The target is a DUF3862 domain-containing protein from Eubacteriaceae.

Target sequence: MTKAQYDKITNGMTYDQVKQIIGSDGSKLSESTYKDAQGNTVNVQIFYWQGNGSSDSNANITFQGNTVASKSSYGLK

Starting nanobody, numbered sequentially along its chain: QVQLQESGGGLVQAGGSLRLSCAASGSISSVNLLTWYRQAPGKQREWVATMDSDGDTVYASSVEGRFTLSRDNAKNTVYLQMNSLKPEDTAVYYCNLFRRREDYWGQGTQVTVSS

Folding the sequences together gives this model.
């Protein structure tokens, strides 16, 4: 993943929209659930992508209810 | 190899507060993600909150506004401040650390909230 690709990712995007921007699948780091205030089950997935900088460069994206809720990165070019 | 140890659990009345700690045997300043999960008996493990290496946090909506993550890199420790506790928060709380593609788990700490 490049910095330009990372910067295009916004809250509310689906996994498939993110995959189209990056051009590849991420590695799933976790999958879990929680109950919201109405008792609905919400799925939470965290995915990891190798970055294009040093070997430590990376990004990870948290999906709640199958849409982007949070993103973070290190060392992207 | 990183070892994680949770502490700070206990018995508390509804409306009370607890602060959980997750102490790591090594540096946490460069870890990818630090996550709290909880599990009540007979239920699936539930995601609670995640902090990334930049200190950005995301919370389950059931705990947002009541729980706060923080970290102390000098002590290699992450904290979960739990306020306005409810009986439905009763669970064993687990700390999880992702470094690259590997994860590490603590043994858990029991939180019991009585009505």
């Amino acid at each position: 993943m490049t910095k330009a690709q990372y910067d295009k990712i916004t809250n509310g995007m689906t996994y498939d929209q993110v995959k189209q921007i990056i051009g590849s699948d991420g590695s799933k780091l976790s999958e879990s659930t929680y109950k919201d205030a109405q008792g609905n089950t919400v799925n939470v997935q965290i995915f990891y992508w190798q970055g294009n900088g040093s070997s430590d460069s990376n990004a990870n994206i948290t999906f709640q209810g199958n849409t982007v809720a949070s993103k973070s990165s290190y060392g992207l070019k | 190899q990183v070892q994680l140890q949770e502490s700070g659990g206990g018995l508390v009345q509804a409306g009370g507060s607890l602060r959980l700690s997750c102490a790591a045997s090594g540096s946490i300043s460069s870890v990818n993600l630090l996550t709290w999960y909880r599990q009540a008996p007979g239920k699936q493990r539930e995601w609670v909150a995640t902090m990334d290496s930049d200190g950005d946090t995301v919370y389950a909506s059931s705990v947002e506004g009541r729980f706060t993550l923080s970290r102390d890199n000098a002590k290699n420790t992450v904290y979960l401040q739990m306020n306005s506790l409810k009986p439905e928060d009763t669970a064993v709380y687990y700390c999880n650390l992702f470094r690259r593609r590997e994860d590490y788990w603590g043994q858990g700490t029991q939180v019991t909230v009585s009505s």

All structures here are models, and whether a replacement strengthens, weakens or preserves binding is computed rather than measured.

Would the D52R variant hurt the binder's grip on the target? Yes, it is predicted to weaken binding. In the starting design, D52 in the binder's CDR2 loop rests against the target's S72 and hydrogen-bonds to it. With arginine there, the complex cannot be modelled reliably. The replacement reverses the charge and greatly lengthens the side chain, and either could disturb this close polar contact.

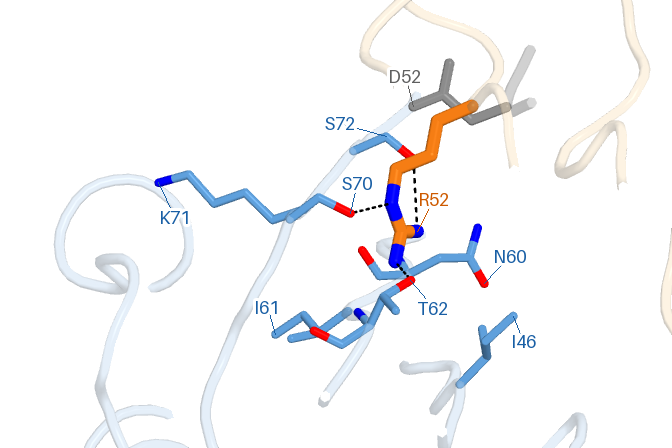
D52R near the target's N60, T62, S70 and S72, with the old side chain gray, the new one orange and target residues blue. Each close-up shows one of several predicted models, with close polar atoms joined by dashes; the discussion ignores those that don't recur across predictions.

Is this binder improved by V58H? It appears not; predicted binding worsens. V58, also in CDR2, lies against the target's S70, whereas the histidine variant finds no dependable binding position. A rigid, polar ring may be a poor substitute for a small aliphatic group here.

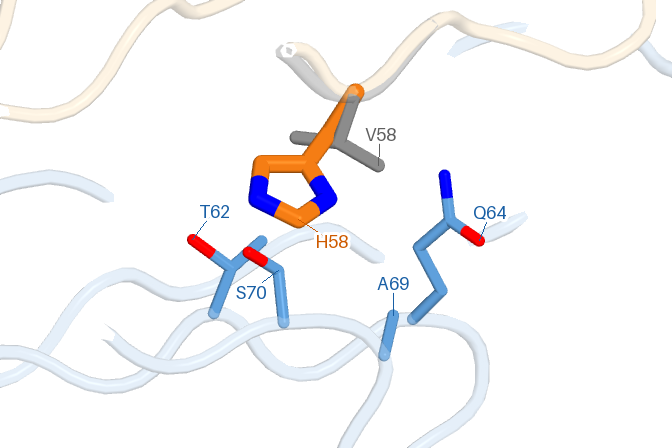
V58H laid onto the earlier design's pose, near the target's T62, Q64, A69 and S70.

How would binding shift if the binder took on R101P? It would be expected to weaken. R101 in CDR3 hydrogen-bonds to the target's S27, and with proline the model cannot place the binder with any certainty. Proline lacks arginine's reach and charge and also constrains the backbone, so the cause could lie in the side chain or the loop's shape.

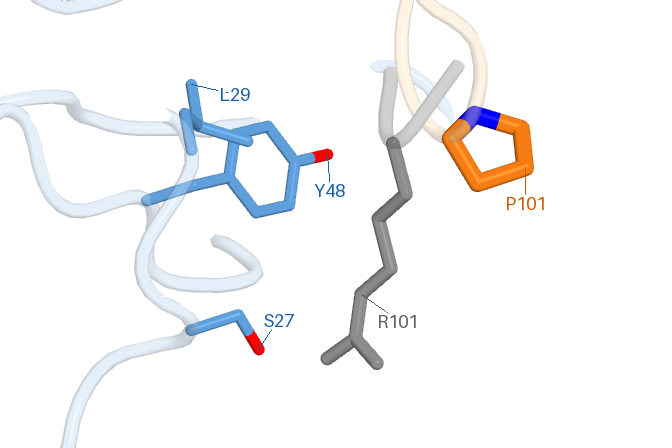
R101P laid onto the earlier design's pose, near the target's S27, L29 and Y48.

Can the T50W variant out-bind the best design so far, still the starting sequence? No, it is predicted to fall short. T50 in CDR2 only grazes the target's I46. Tryptophan yields no convincing complex, which suggests there is too little room for its large ring system.

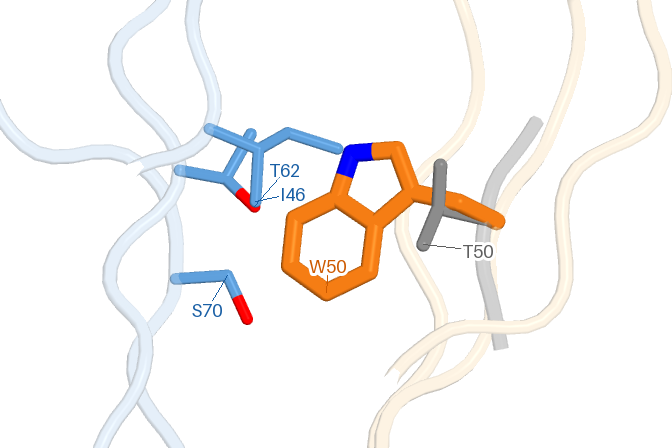
T50W laid onto the earlier design's pose, near the target's I46, T62 and S70.

Is the V58L variant predicted to bind the target more strongly? Yes, it appears to. Valine packs against the target's S70, while leucine keeps that contact and also reaches T62 and A69. Its extra carbon probably lets it cover the small nonpolar patch offered by their methyl groups. Elsewhere, the binder's R101 now leans on the target's Y48. V58L is carried forward.

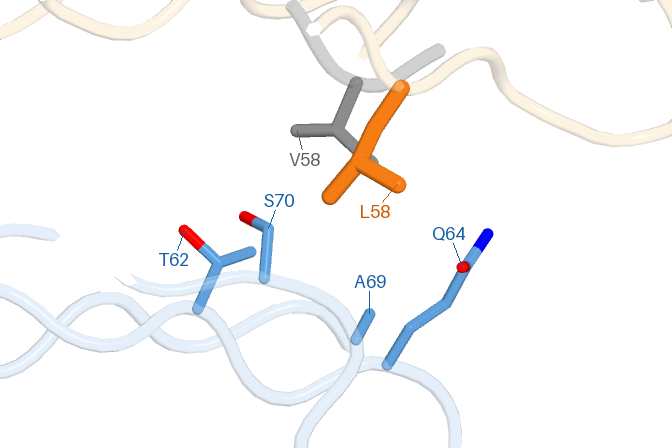
V58L beside the target's T62, Q64, A69 and S70.

Compared with the best design so far, does the R100G variant have improved binding? Yes, predicted binding improves. R100 in CDR3 lies against the target's D56 and forms a salt bridge with it. Glycine gives that up and only brushes the target's L29, Y48 and N60, but the binder's neighboring R101 gains packing against the target's L29. An exposed salt bridge is often worth little, and removing the side chain may let the loop settle more snugly. R100G is kept alongside V58L.

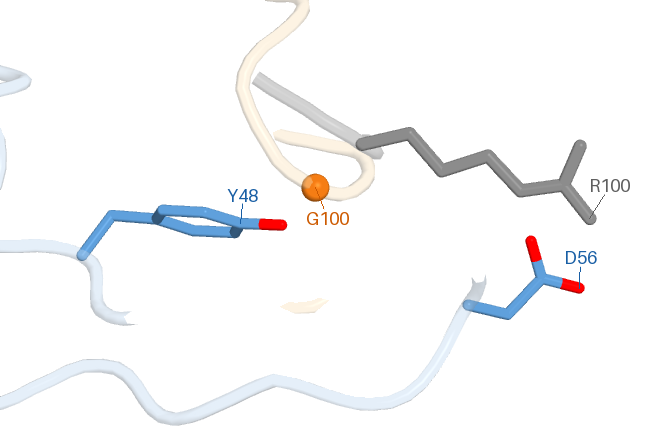
R100G with the target's Y48 and D56.

Would the L58F variant loosen the binder's hold? Yes, the prediction is for weaker binding. In the current model, leucine sits on the target's T62 and A69; phenylalanine sits on T62 and S70 instead. The binder's L33 and D52 lose their packing against the target's N60 and S72, respectively. The binder's N32 picks up contacts with those same residues, and its F98 meets the target's I46, but these gains evidently do not compensate. The larger ring may be nudging the interface out of place, and leucine stays.

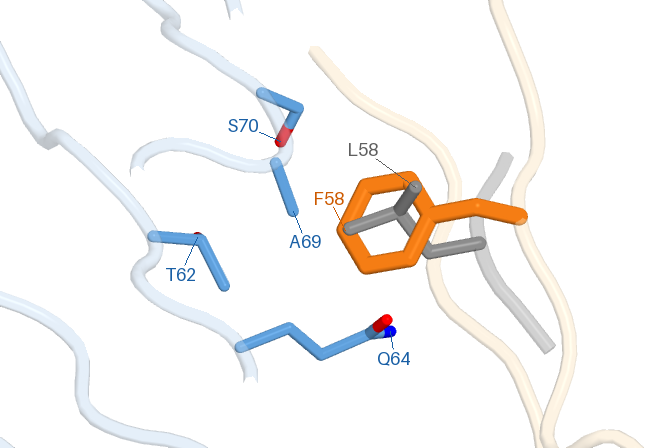
L58F beside the target's T62, Q64, A69 and S70.

Is the binder improved by S30G? It appears not; predicted binding stays about the same. Neither serine nor glycine at this CDR1 position makes lasting contact with the target. The binder's N32 gains packing with the target's N60 and a backbone hydrogen bond to its S72, while the binder's D52 stops packing against S72. These shifts seem to have little net effect, and S30G is not kept.

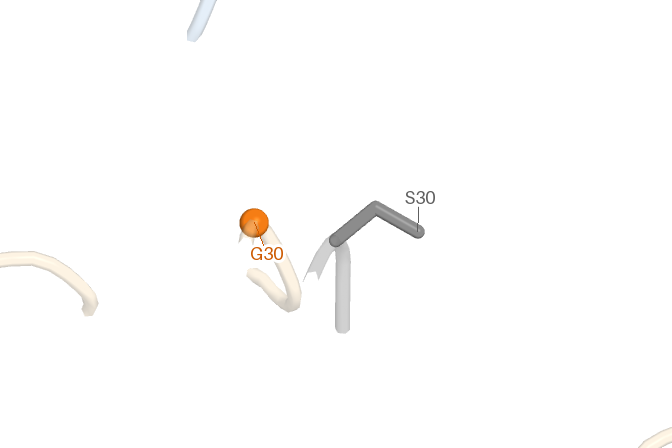
S30G, with no target residue close enough to be drawn.

What would happen to binding if the binder took on S53Y? It is predicted to strengthen greatly. S53 in CDR2 only skims the target's S72 and S73. Tyrosine spreads across the target's N58, N60, S72, S73 and Y74, hydrogen-bonding to N58 through its hydroxyl and to S72 through its backbone. The binder's N32 gives up its own bond to N58, while its V31 gains contact with the target's Y74. A broad ring with a polar tip seems well matched to this largely polar surface. S53Y joins the best design so far.

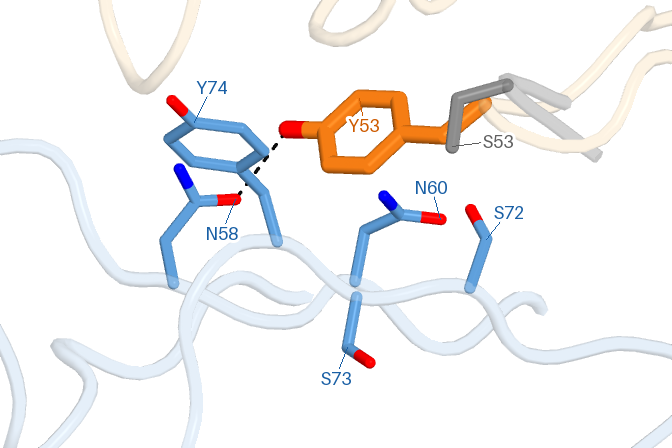
S53Y among the target's N58, N60, S72, S73 and Y74.

Can the Y53N variant out-bind the best design so far? No, it falls far short in the prediction. Asparagine trades all of tyrosine's contacts for a hydrogen bond to the backbone of the target's S73. The binder's V31 and L58 lose the target's Y74 and T62, respectively. Its N32 returns to the target's N58 and packs against N60, and its F98 meets the target's S30, without making up the loss. Polarity alone apparently cannot stand in for the ring's reach and surface.

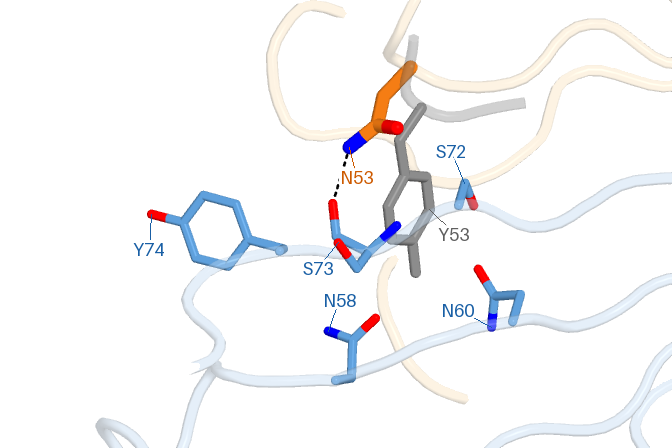
Y53N among the target's N58, N60, S72, S73 and Y74.

Is the D52E variant predicted to bind more strongly? No, it appears to bind more weakly. Aspartate now simply rests against the target's S72; glutamate keeps that contact and adds hydrogen bonds to the target's S70 and S72. However, the binder's Y53 loses its backbone bond to S72, and its L58 comes away from S70. The longer side chain probably makes its bonds at its neighbors' expense. Since arginine also fares worse, length seems to matter here whatever the charge, and aspartate stays.

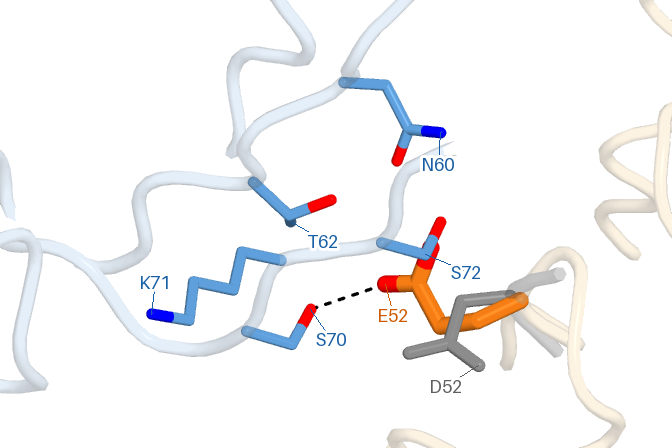
D52E beside the target's N60, T62, S70, K71 and S72.

Now that Y53 is in place, does the L58F variant improve on the best design so far? No, predicted binding declines sharply. Leucine covers the target's T62, A69 and S70, whereas phenylalanine retains only S70, and this time no new contacts appear elsewhere. Taken with the histidine result, this suggests that the patch suits a branched aliphatic side chain better than a flat ring.

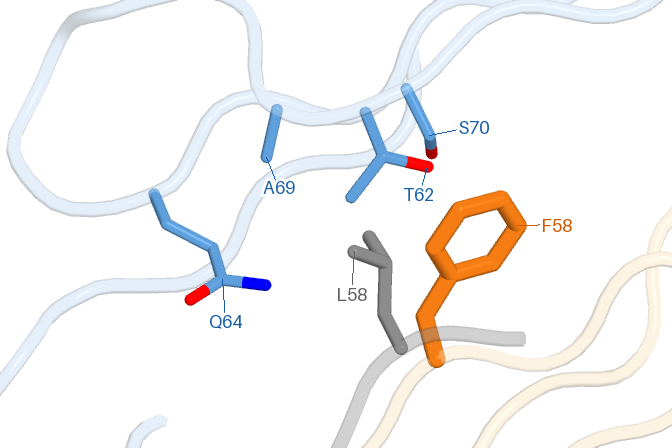
L58F in the Y53-containing design, beside the target's T62, Q64, A69 and S70.

Would the R101K variant hurt the binder's grip? No, binding is expected to hold about steady. Arginine and lysine both lie against the target's L29 and Y48. Their shared feature, a long carbon chain ending in a positive charge, seems sufficient, and it is something proline cannot supply. With nothing clearly gained, R101 is retained.

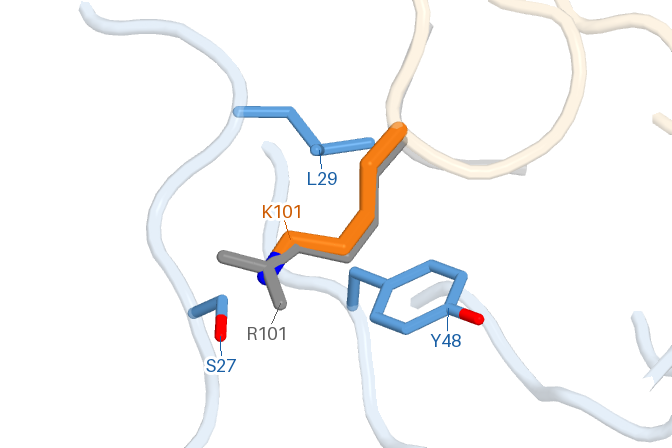
R101K near the target's S27, L29 and Y48.

Does G100A improve this binder? It appears not; modelled binding worsens. Glycine makes only glancing contact with the target's L29, Y48 and N58, while alanine presses its methyl group against Y48. That added contact does not itself explain the decline. Because glycine also outperforms arginine, CDR3 may need the close approach or backbone freedom that comes with having no side chain. G100 stays.

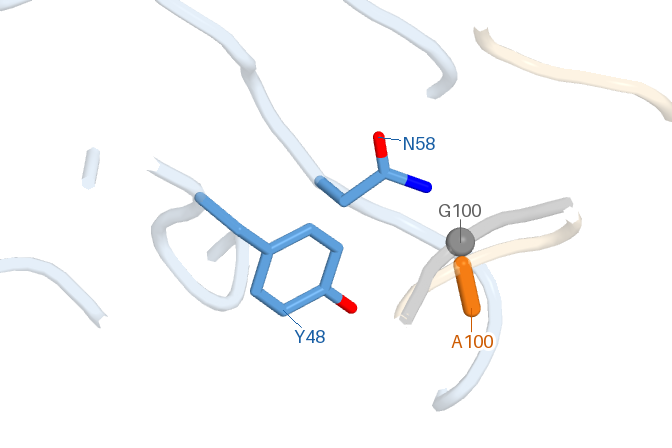
G100A near the target's Y48 and N58.

How would binding shift with Y53V? It would be expected to weaken greatly. Tyrosine spans the target's surface from N58 to Y74, but valine scarcely reaches S73. The binder's V31 loses the target's Y74, and its L58 loses the target's T62 and S70, although its N32 regains the bond to the target's N58. A short nonpolar group seems unable either to fill the site or to support the neighboring contacts.

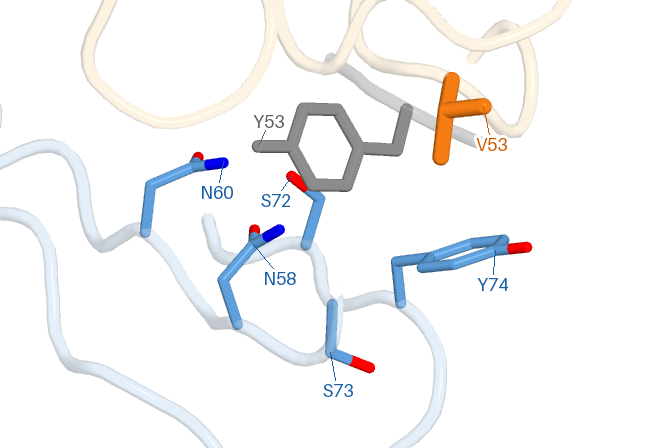
Y53V among the target's N58, N60, S72, S73 and Y74.

Can the V31T variant out-bind the best design so far? No, the prediction is roughly a tie. Valine and threonine at this CDR1 position both rest against the target's Y74. They are nearly the same shape, so the contact probably depends more on size than on polarity. V31 is retained.

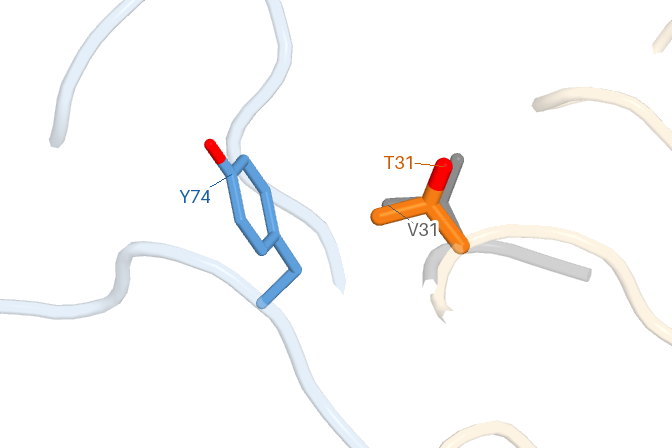
V31T next to the target's Y74.

Is the Y53F variant predicted to bind the target more strongly? No, it appears to bind far more weakly. Phenylalanine lacks only tyrosine's hydroxyl, yet both the hydrogen bonds and the broad packing disappear, leaving faint contact with the target's S72 and S73. The binder's V31 again loses the target's Y74, and its N32 again takes over the bond to the target's N58. The hydroxyl therefore seems to anchor the ring in place, and Y53 stays.

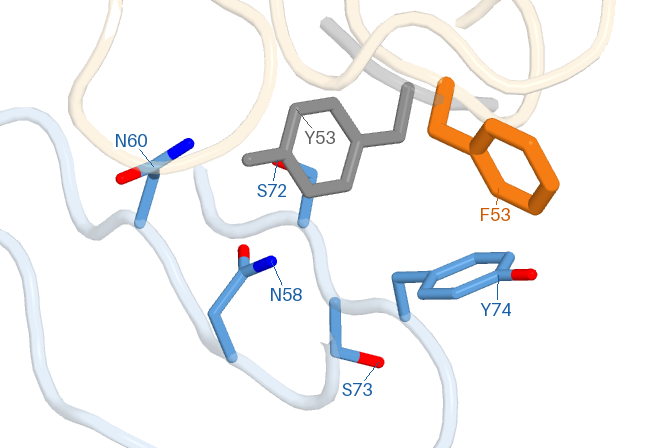
Y53F among the target's N58, N60, S72, S73 and Y74.

The best design overall carries S53Y/V58L/R100G. It is predicted to bind far better than the starting nanobody, and its interface is modelled with confidence.

Final sequence: QVQLQESGGGLVQAGGSLRLSCAASGSISSVNLLTWYRQAPGKQREWVATMDYDGDTLYASSVEGRFTLSRDNAKNTVYLQMNSLKPEDTAVYYCNLFRGREDYWGQGTQVTVSS

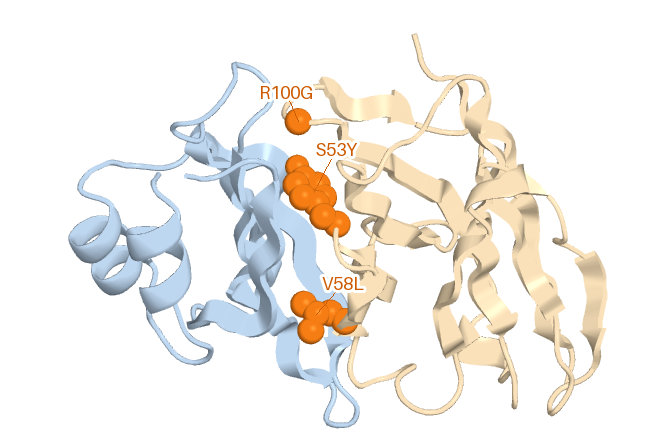
The whole final complex, with the target pale blue, the binder pale orange and the side chains that differ from the start as orange spheres.

Against this target, the predictions favor above all a tyrosine at binder position 53, with its ring over the target's N60 and S72 to Y74 and its hydroxyl bonded to N58. They also favor leucine at 58 for the target's T62, A69 and S70, a short aspartate at 52 against its S72, and glycine at 100. Arginine or lysine at binder position 101 serves the target's L29 and Y48, and valine or threonine at 31 serves its Y74.

The rest of the modelled interface comes from binder residues that were never varied, so their preferences are unknown. Framework residues E46, W47 and A60 gather around the target's Y34. W47 also meets the target's V44 and Q64 and pairs backbones with its T33, while E46 and S62 bond to the backbone of its K35. The binder's L33 covers the target's I46 and N60, Y37 meets its S32, and F98 its L29.

In the binder, the predictions argue against tryptophan at 50, longer side chains at 52, rings at 58, even a methyl group at 100 and proline at 101. They weigh heavily against replacing Y53 with a residue that lacks its ring or its hydroxyl, and they favor a new hydrogen bond only when the surrounding fit survives it.